The target is bacterial shikimate kinase.

Target sequence: MNLVLIGYRGTGKTEVSTRLASALGFERVGMDETLVQRFGTSIPEFVKNYGWSAFRDAEAALASELGRRENLVVDCGGGVIVRDENITNLRSHGKVVWLTATVNTIVERIGNDNQRPSLTGTKSFTEEVEEVLKERLPLYQKACDIAICTDQRTIEDIVLEILTWWNKPAGQLTGE

Starting minibinder: QHISSPSERRRFFDFLYRMFGGNVELVEFIMERLSEESLLKLYEVHQRQGMSREEMRDYIWYIFAEDNQ

A model of the two together, with the target as the first chain:
């Protein structure tokens, strides 16, 4: 059984997935990291040379490969949820955890220098994040078995909640 | 990293301004955070392939992730 993490940037997916893999004795797979390794170049460079369609096809091929494995913690790339086939493949031997956050939490966690957003661009950056989340929210909701809020929580508390849910007695439905 | 010439700055500004619906504040935010090399890459990809606004956002985020390694 695989534990699959989805969520927007700034929700702590990388740190959460790393800690979950350690706690479960599973292999952590970062999908974007794996693709970069396979391409031999960065994602922006790959897209420049071969196009978005080629990148999305490689992403889908990787999701299919991972869906046939077990005992993984999969840290999904941002576009994975856009194609229903990716989620179907990853769920075949897995359960999907959606890490949620408010727009403000995401902006704070992404924005290094954005701790000074009052200077310029803060409202417009917040509005862009809001628009992206609005577009993706139905896809996250459709894909996940559980949603775990990350706002104002430590990584340790988030990991504990996921492990508690993961270790539920057999026969219980996924959920809260 | 800043853009080295005023004419290239105008070119990148006009390009991003068109893509983000005239959102000057967002365009300036992007131009302040991306290197000239990254802005050129973004522009060239769009010229060759055409990108939707969503693809442009994702591409910029992958550039940010690369720069923050």
């Amino acid at each position: 059984m695989n534990l699959v993490l989805i969520g927007y940037r700034g929700t702590g997916k990388t740190e959460v997935s790393t800690r979950l893999a350690s706690a479960l004795g599973f292999e952590r797979v970062g999908m974007d990291e794996t693709l970069v390794q396979r391409f031999g170049t960065s994602i922006p460079e790959f897209v420049k040379n071969y196009g978005w369609s080629a990148f999305r096809d490689a992403e889908a091929a990787l999701a299919s490969e991972l869906g046939r494995r077990e005992n993984l913690v999969v840290d999904c790339g941002g576009g994975v949820i856009v194609r229903d086939e990716n989620i179907t493949n990853l769920r075949s031997h897995g359960k999907v955890v959606w890490l949620t956050a408010t727009v403000n939490t995401i902006v704070e966690r992404i924005g290094n220098d954005n701790q000074r957003p009052s200077l310029t661009g803060t409202k417009s950056f917040t509005e862009e994040v809001e628009e992206v989340l609005k577009e993706r929210l139905p896809l996250y909701q459709k894909a996940c078995d559980i949603a775990i809020c990350t706002d104002q929580r430590t990584i340790e508390d988030i990991v504990l909640e996921i492990l508690t849910w993961w270790n539920k007695p057999a026969g219980q439905l996924t959920g809260e | 990293q800043h853009i080295s010439s005023p004419s290239e700055r105008r070119r990148f500004f006009d390009f991003l301004y068109r893509m983000f619906g005239g959102n000057v504040e967002l365009v300036e935010f992007i131009m302040e955070r991306l290197s000239e090399e990254s802005l050129l890459k973004l522009y060239e990809v769009h010229q060759r392939q055409g990108m939707s606004r969503e693809e442009m956002r994702d591409y910029i985020w992958y550039i940010f992730a690369e720069d923050n390694q």

All structures and changes in binding described here were predicted by computer, and none was confirmed by measurement.

E66F left predicted binding about the same. In the binder's fourth helix, Glu66 had hydrogen-bonded to the target's Ser42. Phenylalanine cannot make that bond and instead lay against the target's Val36, Ile43 and Pro44, while the binder's Asp67 took over at Ser42. The trade appeared roughly even, and the starting design remained the current lead.

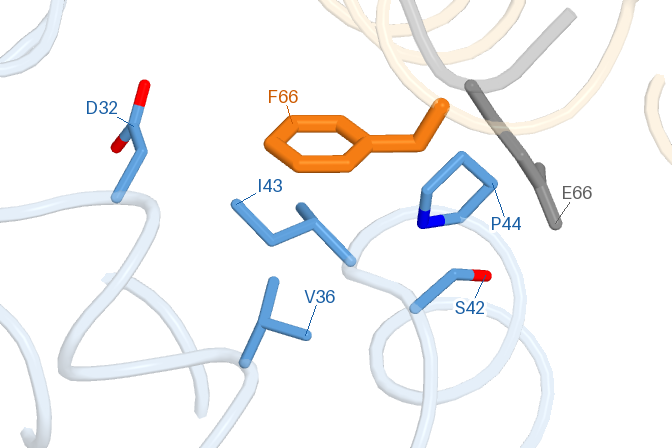
E66F beside the target's Ser42, Ile43 and Pro44, with the old side chain gray, the new one orange and target residues blue. Each close-up shows one of several predicted models, with close polar atoms joined by dashes; the text follows the consensus of the predictions, so the two can differ.

V45A was flagged as a predicted affinity gain. In helix 3, valine had touched the target's Lys48, whereas alanine touched both Val47 and Lys48. The binder's Arg48 also gained a hydrogen bond to the backbone of the target's Asn49, so a smaller side chain may have let the helix settle closer. This mutant became the current lead.

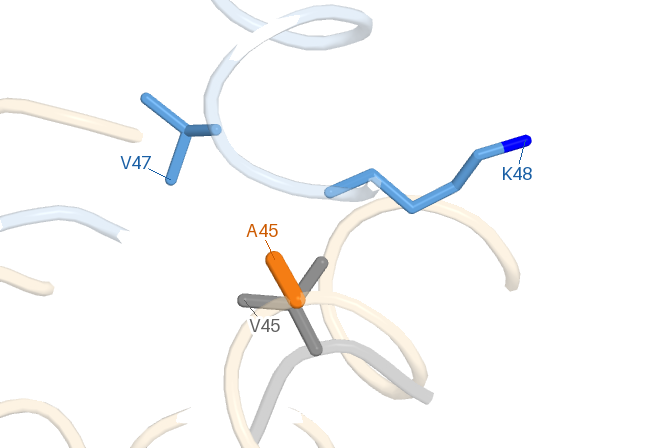
V45A with the target's Val47 and Lys48.

The mutant adding E66F to this lead was predicted to bind far more loosely. No reliable pose emerged, so contacts could not explain why. A swap that had been neutral before V45A was now costly, a warning that outcomes can depend on the surrounding sequence.

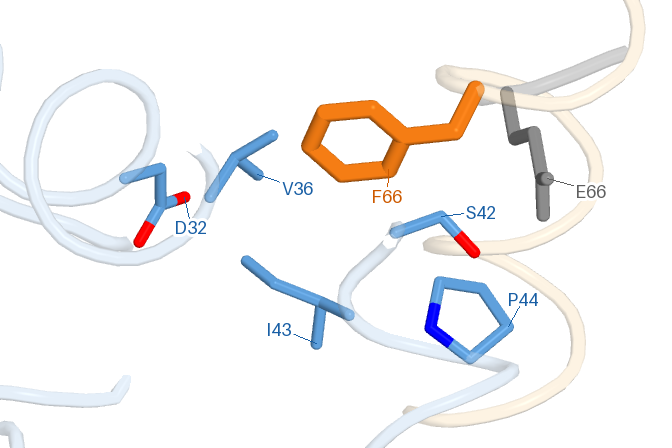
E66F with the target's Val36, Ser42 and Pro44.

With R33H+K41N+W61V, the target was expected to find the binder a looser partner, and the complex could not be modelled with confidence. The binder's Arg33 had only grazed the target, but its Lys41 had paired with the target's Glu45. Trp61, in helix 4, had hydrogen-bonded to the target's Tyr8 and covered Arg9, Ile110, Phe125 and Val129. Valine offers neither that bond nor that reach, making it a plausible but unproven culprit.

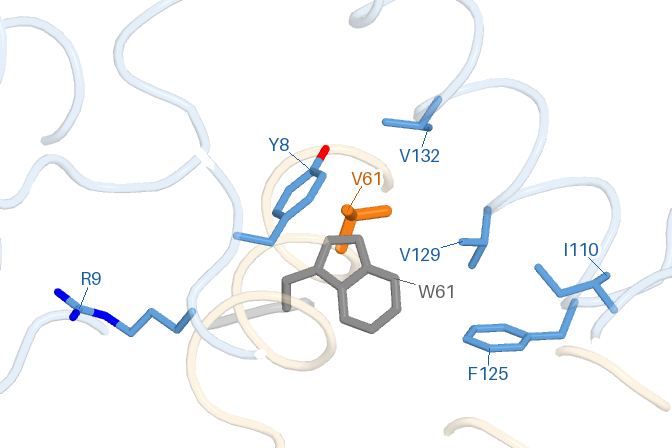
W61V with the target's Tyr8, Arg9, Ile110 and Phe125.

Next came L26F+R48M+G50P, and predicted affinity improved. In helix 2, Phe26 rested on the target's Glu128, as leucine had. The binder's Met48 gave up arginine's hydrogen bond but lay along the target's Lys48, Asn49 and Tyr50. Pro50 made no lasting contact, though proline might stiffen its loop. No swap could be credited alone, and all three entered the current lead.

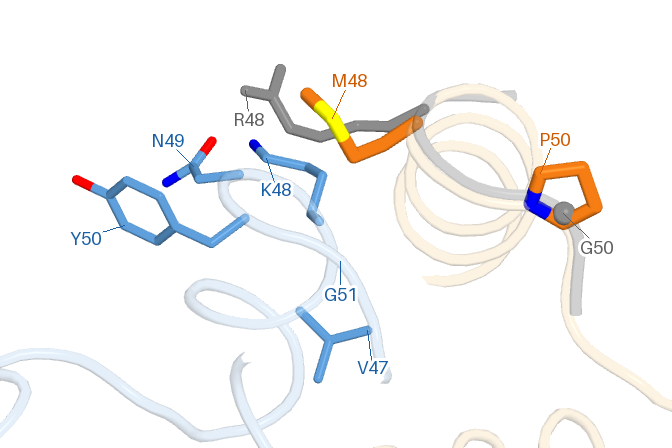
R48M and G50P near the target's Lys48, Asn49 and Tyr50.

M48K+M51L+Y59F left modelled binding essentially unchanged. The binder's Lys48 restored the bond to the target's Asn49 backbone, and Leu51, in the loop, touched the target's Trp52 as methionine had. In helix 4, Phe59 lost tyrosine's hydrogen bond to the target's Pro44 backbone but still nestled against Pro44, Val47 and Trp52. The ring seemed to matter more than its hydroxyl. The lead stayed as it was.

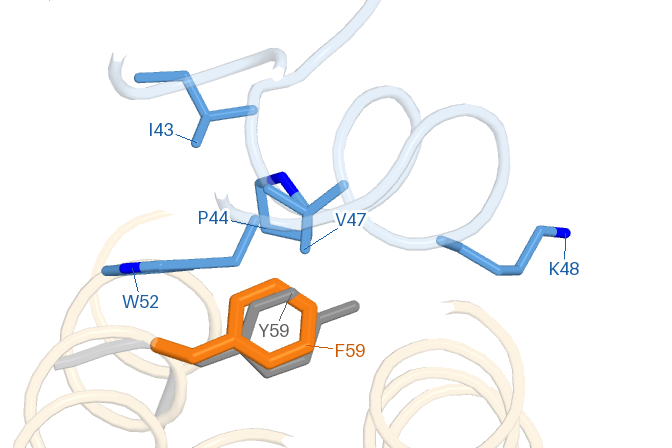
Y59F with the target's Pro44, Val47 and Trp52.

M51F+E54A+D58A+Y59I was flagged for a large predicted affinity loss, with no dependable pose. In helix 4, Glu54 had paired with the target's Arg136, and Asp58 with both Arg56 and Arg136. Alanines would leave those arginines without their acidic partners. Positions 51 and 59 had both touched the target's Trp52, so a poorer fit there may also have contributed.

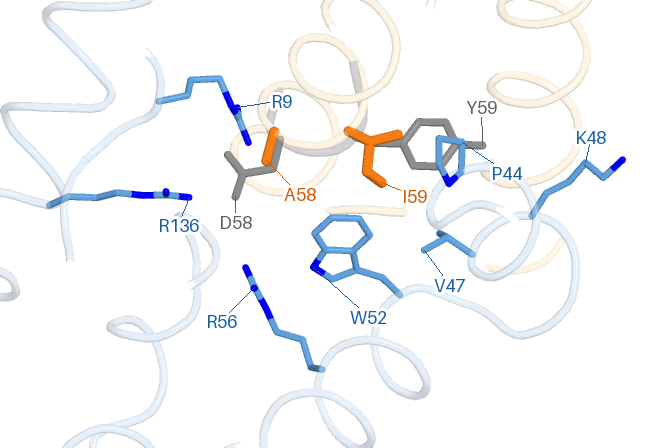
Y59I and D58A overlaid on the earlier design's pose, near the target's Trp52, Arg56 and Arg136.

The sequence containing M48K+D58E+Y59F was computed to bind more loosely. Glu58 kept both salt bridges and Phe59 kept its packing, but the binder's Lys48 now only brushed the target. The binder's Ala45 lost the target's Val47, and its Gln49 lost Gly51 and the Trp52 backbone. Helix 3 and the following loop may have sat less snugly.

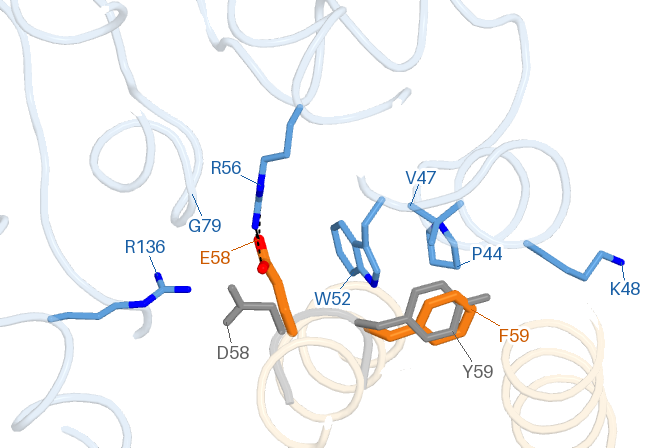
Y59F and D58E with the target's Pro44, Trp52, Arg56 and Arg136.

Building in E28L+R33Y+A45L was predicted to give the target a much looser partner, and no trustworthy pose was found. Neither helix 2 position had held a steady contact, while Ala45 had sat against the target's Val47 and Lys48. Crowding by leucine would fit the earlier gain from shrinking valine, although the other swaps could have contributed.

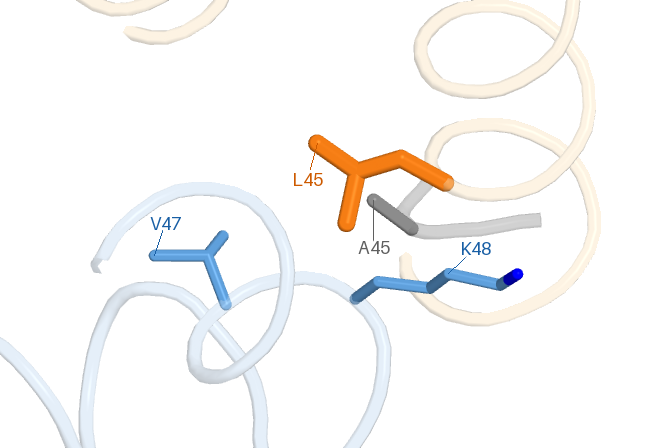
A45L with the target's Val47 and Lys48.

With E54W, predicted affinity worsened. Glu54 had sat near the like charge of the target's Glu135 but also formed a salt bridge with Arg136. Tryptophan removed both interactions and leaned on the target's Val82, Arg136 and Leu139. The added packing apparently did not make up for losing the acid.

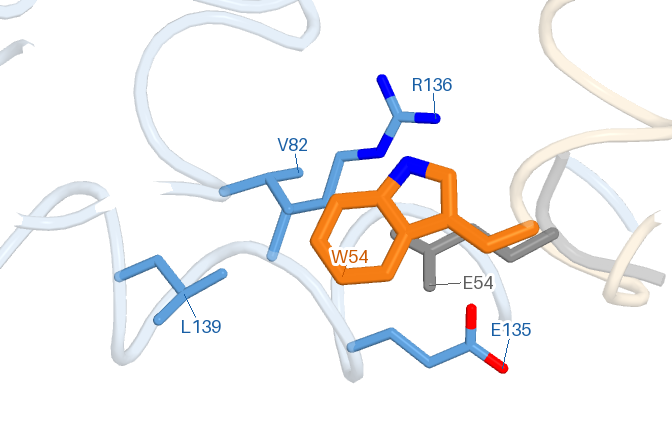
E54W with the target's Val82, Glu135, Arg136 and Leu139.

E25G+F29Y+I63L strengthened predicted binding. In helix 2, Gly25 gave up glutamate's contact with the target's Thr120 and just skimmed Ser124. Tyr29 kept phenylalanine's contact with the target's Phe125 and also reached Arg116, where a ring with a polar tip may fit well. In helix 4, Leu63 touched the target's Pro44 as isoleucine had. The three went forward together as the current lead.

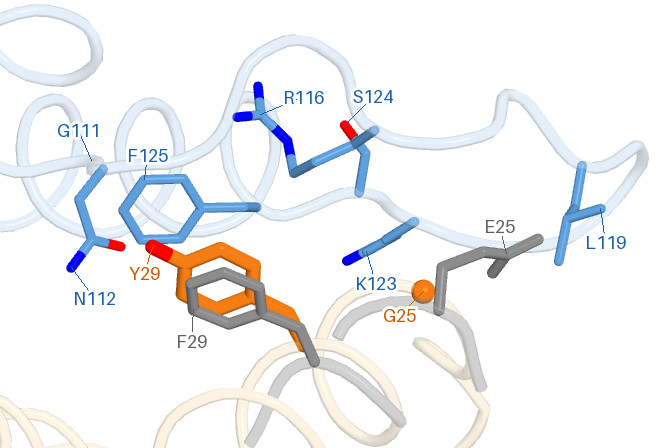
F29Y and E25G with the target's Arg116, Ser124 and Phe125.

F26Y+D58Q+A65S drew a flag for a steep predicted drop in affinity, and its placement on the target was uncertain. The binder's Phe26 had rested on the target's Phe125 and Glu128, while Ala65 had no regular contact. Glutamine at 58 removed the charge facing the target's Arg56 and Arg136. That was a likely cause, given that the mutant with alanine there had also fared poorly.

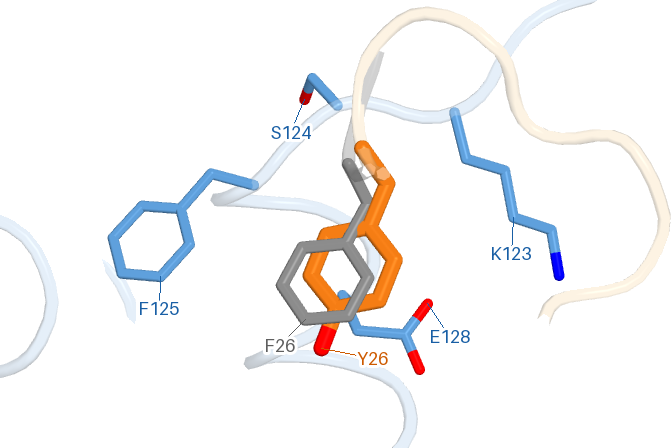
F26Y overlaid on the earlier design's pose, beside the target's Phe125 and Glu128.

The mutant carrying S4T+R33N+Q49E+R57K was predicted to bind far less tightly and yielded no credible pose. The binder's Ser4 and Arg33 had made little or no contact. Its Gln49 had hydrogen-bonded to the target's Ser53 and the backbone at Trp52 and Ser53, and glutamate lacks glutamine's donor group. In helix 4, Arg57 had bridged the target's Glu128 and Glu135, which lysine might do less well. The cause remained unresolved.

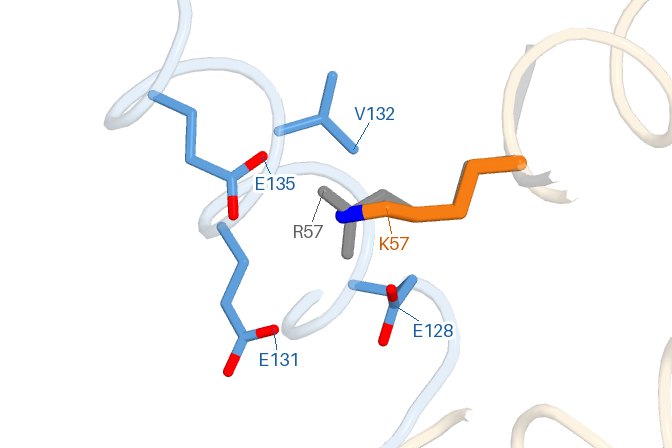
R57K overlaid on the earlier design's pose, near the target's Glu128, Val132 and Glu135.

With M48K+D58E+Y59F+W61D, the target was expected to find a tighter partner. Asp61 gave up tryptophan's packing on the target's Ile110 and Phe125, but still hydrogen-bonded to Tyr8 and added a salt bridge with Arg9. The longer Glu58 held both its arginines and reached the target's Gly79 backbone. The binder's Lys48 bonded to the target's Asn49 backbone, and Phe59 kept its packing.

The first three swaps had lowered predicted affinity earlier, which suggested that Asp61 made the difference. However, the lead had changed in between, so this was not a clean comparison. All four swaps joined the current lead.

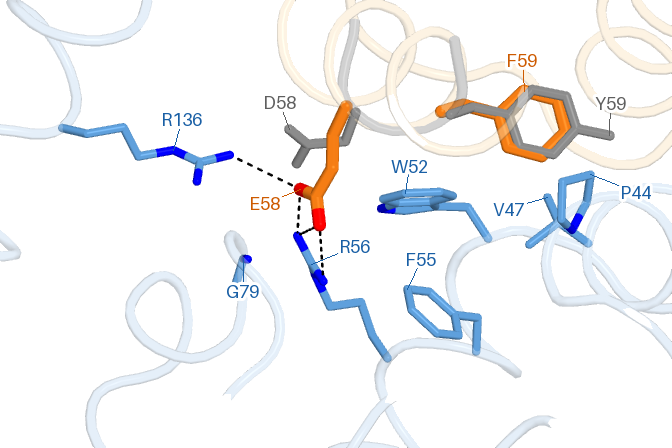
D58E and Y59F with the target's Trp52, Arg56, Gly79 and Arg136.

After K41I+E44Q+R57L+E58D, predicted affinity was roughly maintained. Ile41 traded a salt bridge with the target's Glu45 for packing on Pro44 and Lys48, which the binder's Gln44 also touched. Leu57 lost arginine's salt bridges but still lay against the target's Glu128 and Val132. Asp58 kept both arginine partners while losing Gly79. The bridges from binder positions 41 and 57 thus looked replaceable in this combination, and the lead was retained.

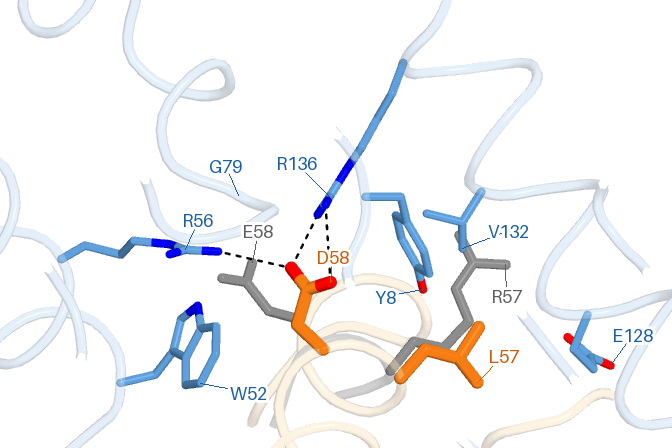
E58D and R57L with the target's Arg56, Glu128, Val132 and Arg136.

F26Y+K48M+D61I weakened predicted binding. The binder's Tyr26 kept phenylalanine's contacts, while its Met48 lost the bond to the target's Asn49 backbone. Ile61 still touched the target's Arg9 but lost both the salt bridge and the hydrogen bond to Tyr8. As with valine earlier, a side chain unable to bond there may have been the problem. The swaps were dropped.

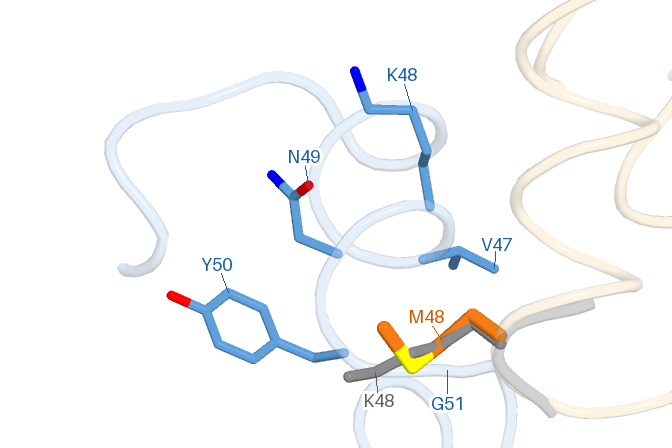
K48M with the target's Asn49 and Tyr50.

The best design overall came from the M48K+D58E+Y59F+W61D mutant and also carried E25G, L26F, F29Y, V45A, G50P and I63L. It had a confidently modelled interface and was predicted to bind far better than the start.

Final sequence: QHISSPSERRRFFDFLYRMFGGNVGFVEYIMERLSEESLLKLYEAHQKQPMSREEMREFIDYLFAEDNQ

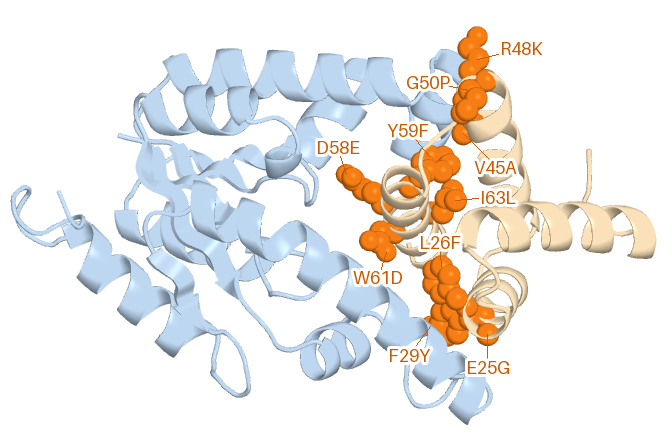
The final complex, with the target pale blue, the binder pale orange and side chains that differ from the start shown as orange spheres.

The predictions favored an interface built around helix 4, with acids facing the target's arginines: Asp or Glu at binder position 58 for Arg56 and Arg136, and Asp at 61 for Arg9 and Tyr8. Aromatic rings at 59 and 62, the latter never varied, covered the target's patch around Pro44 and Trp52. In helix 2, rings at 26 and 29 met the target's Phe125. Helix 3 did best with a small alanine at 45, while the binder's Gln49 hydrogen-bonded around the target's Ser53.

The predictions argued against tryptophan in place of the binder's Glu54 and against phenylalanine at 66, which was neutral at best. They also disfavored an uncharged residue at 58, valine or isoleucine at 61, and leucine at 45, though those swaps were only seen alongside others.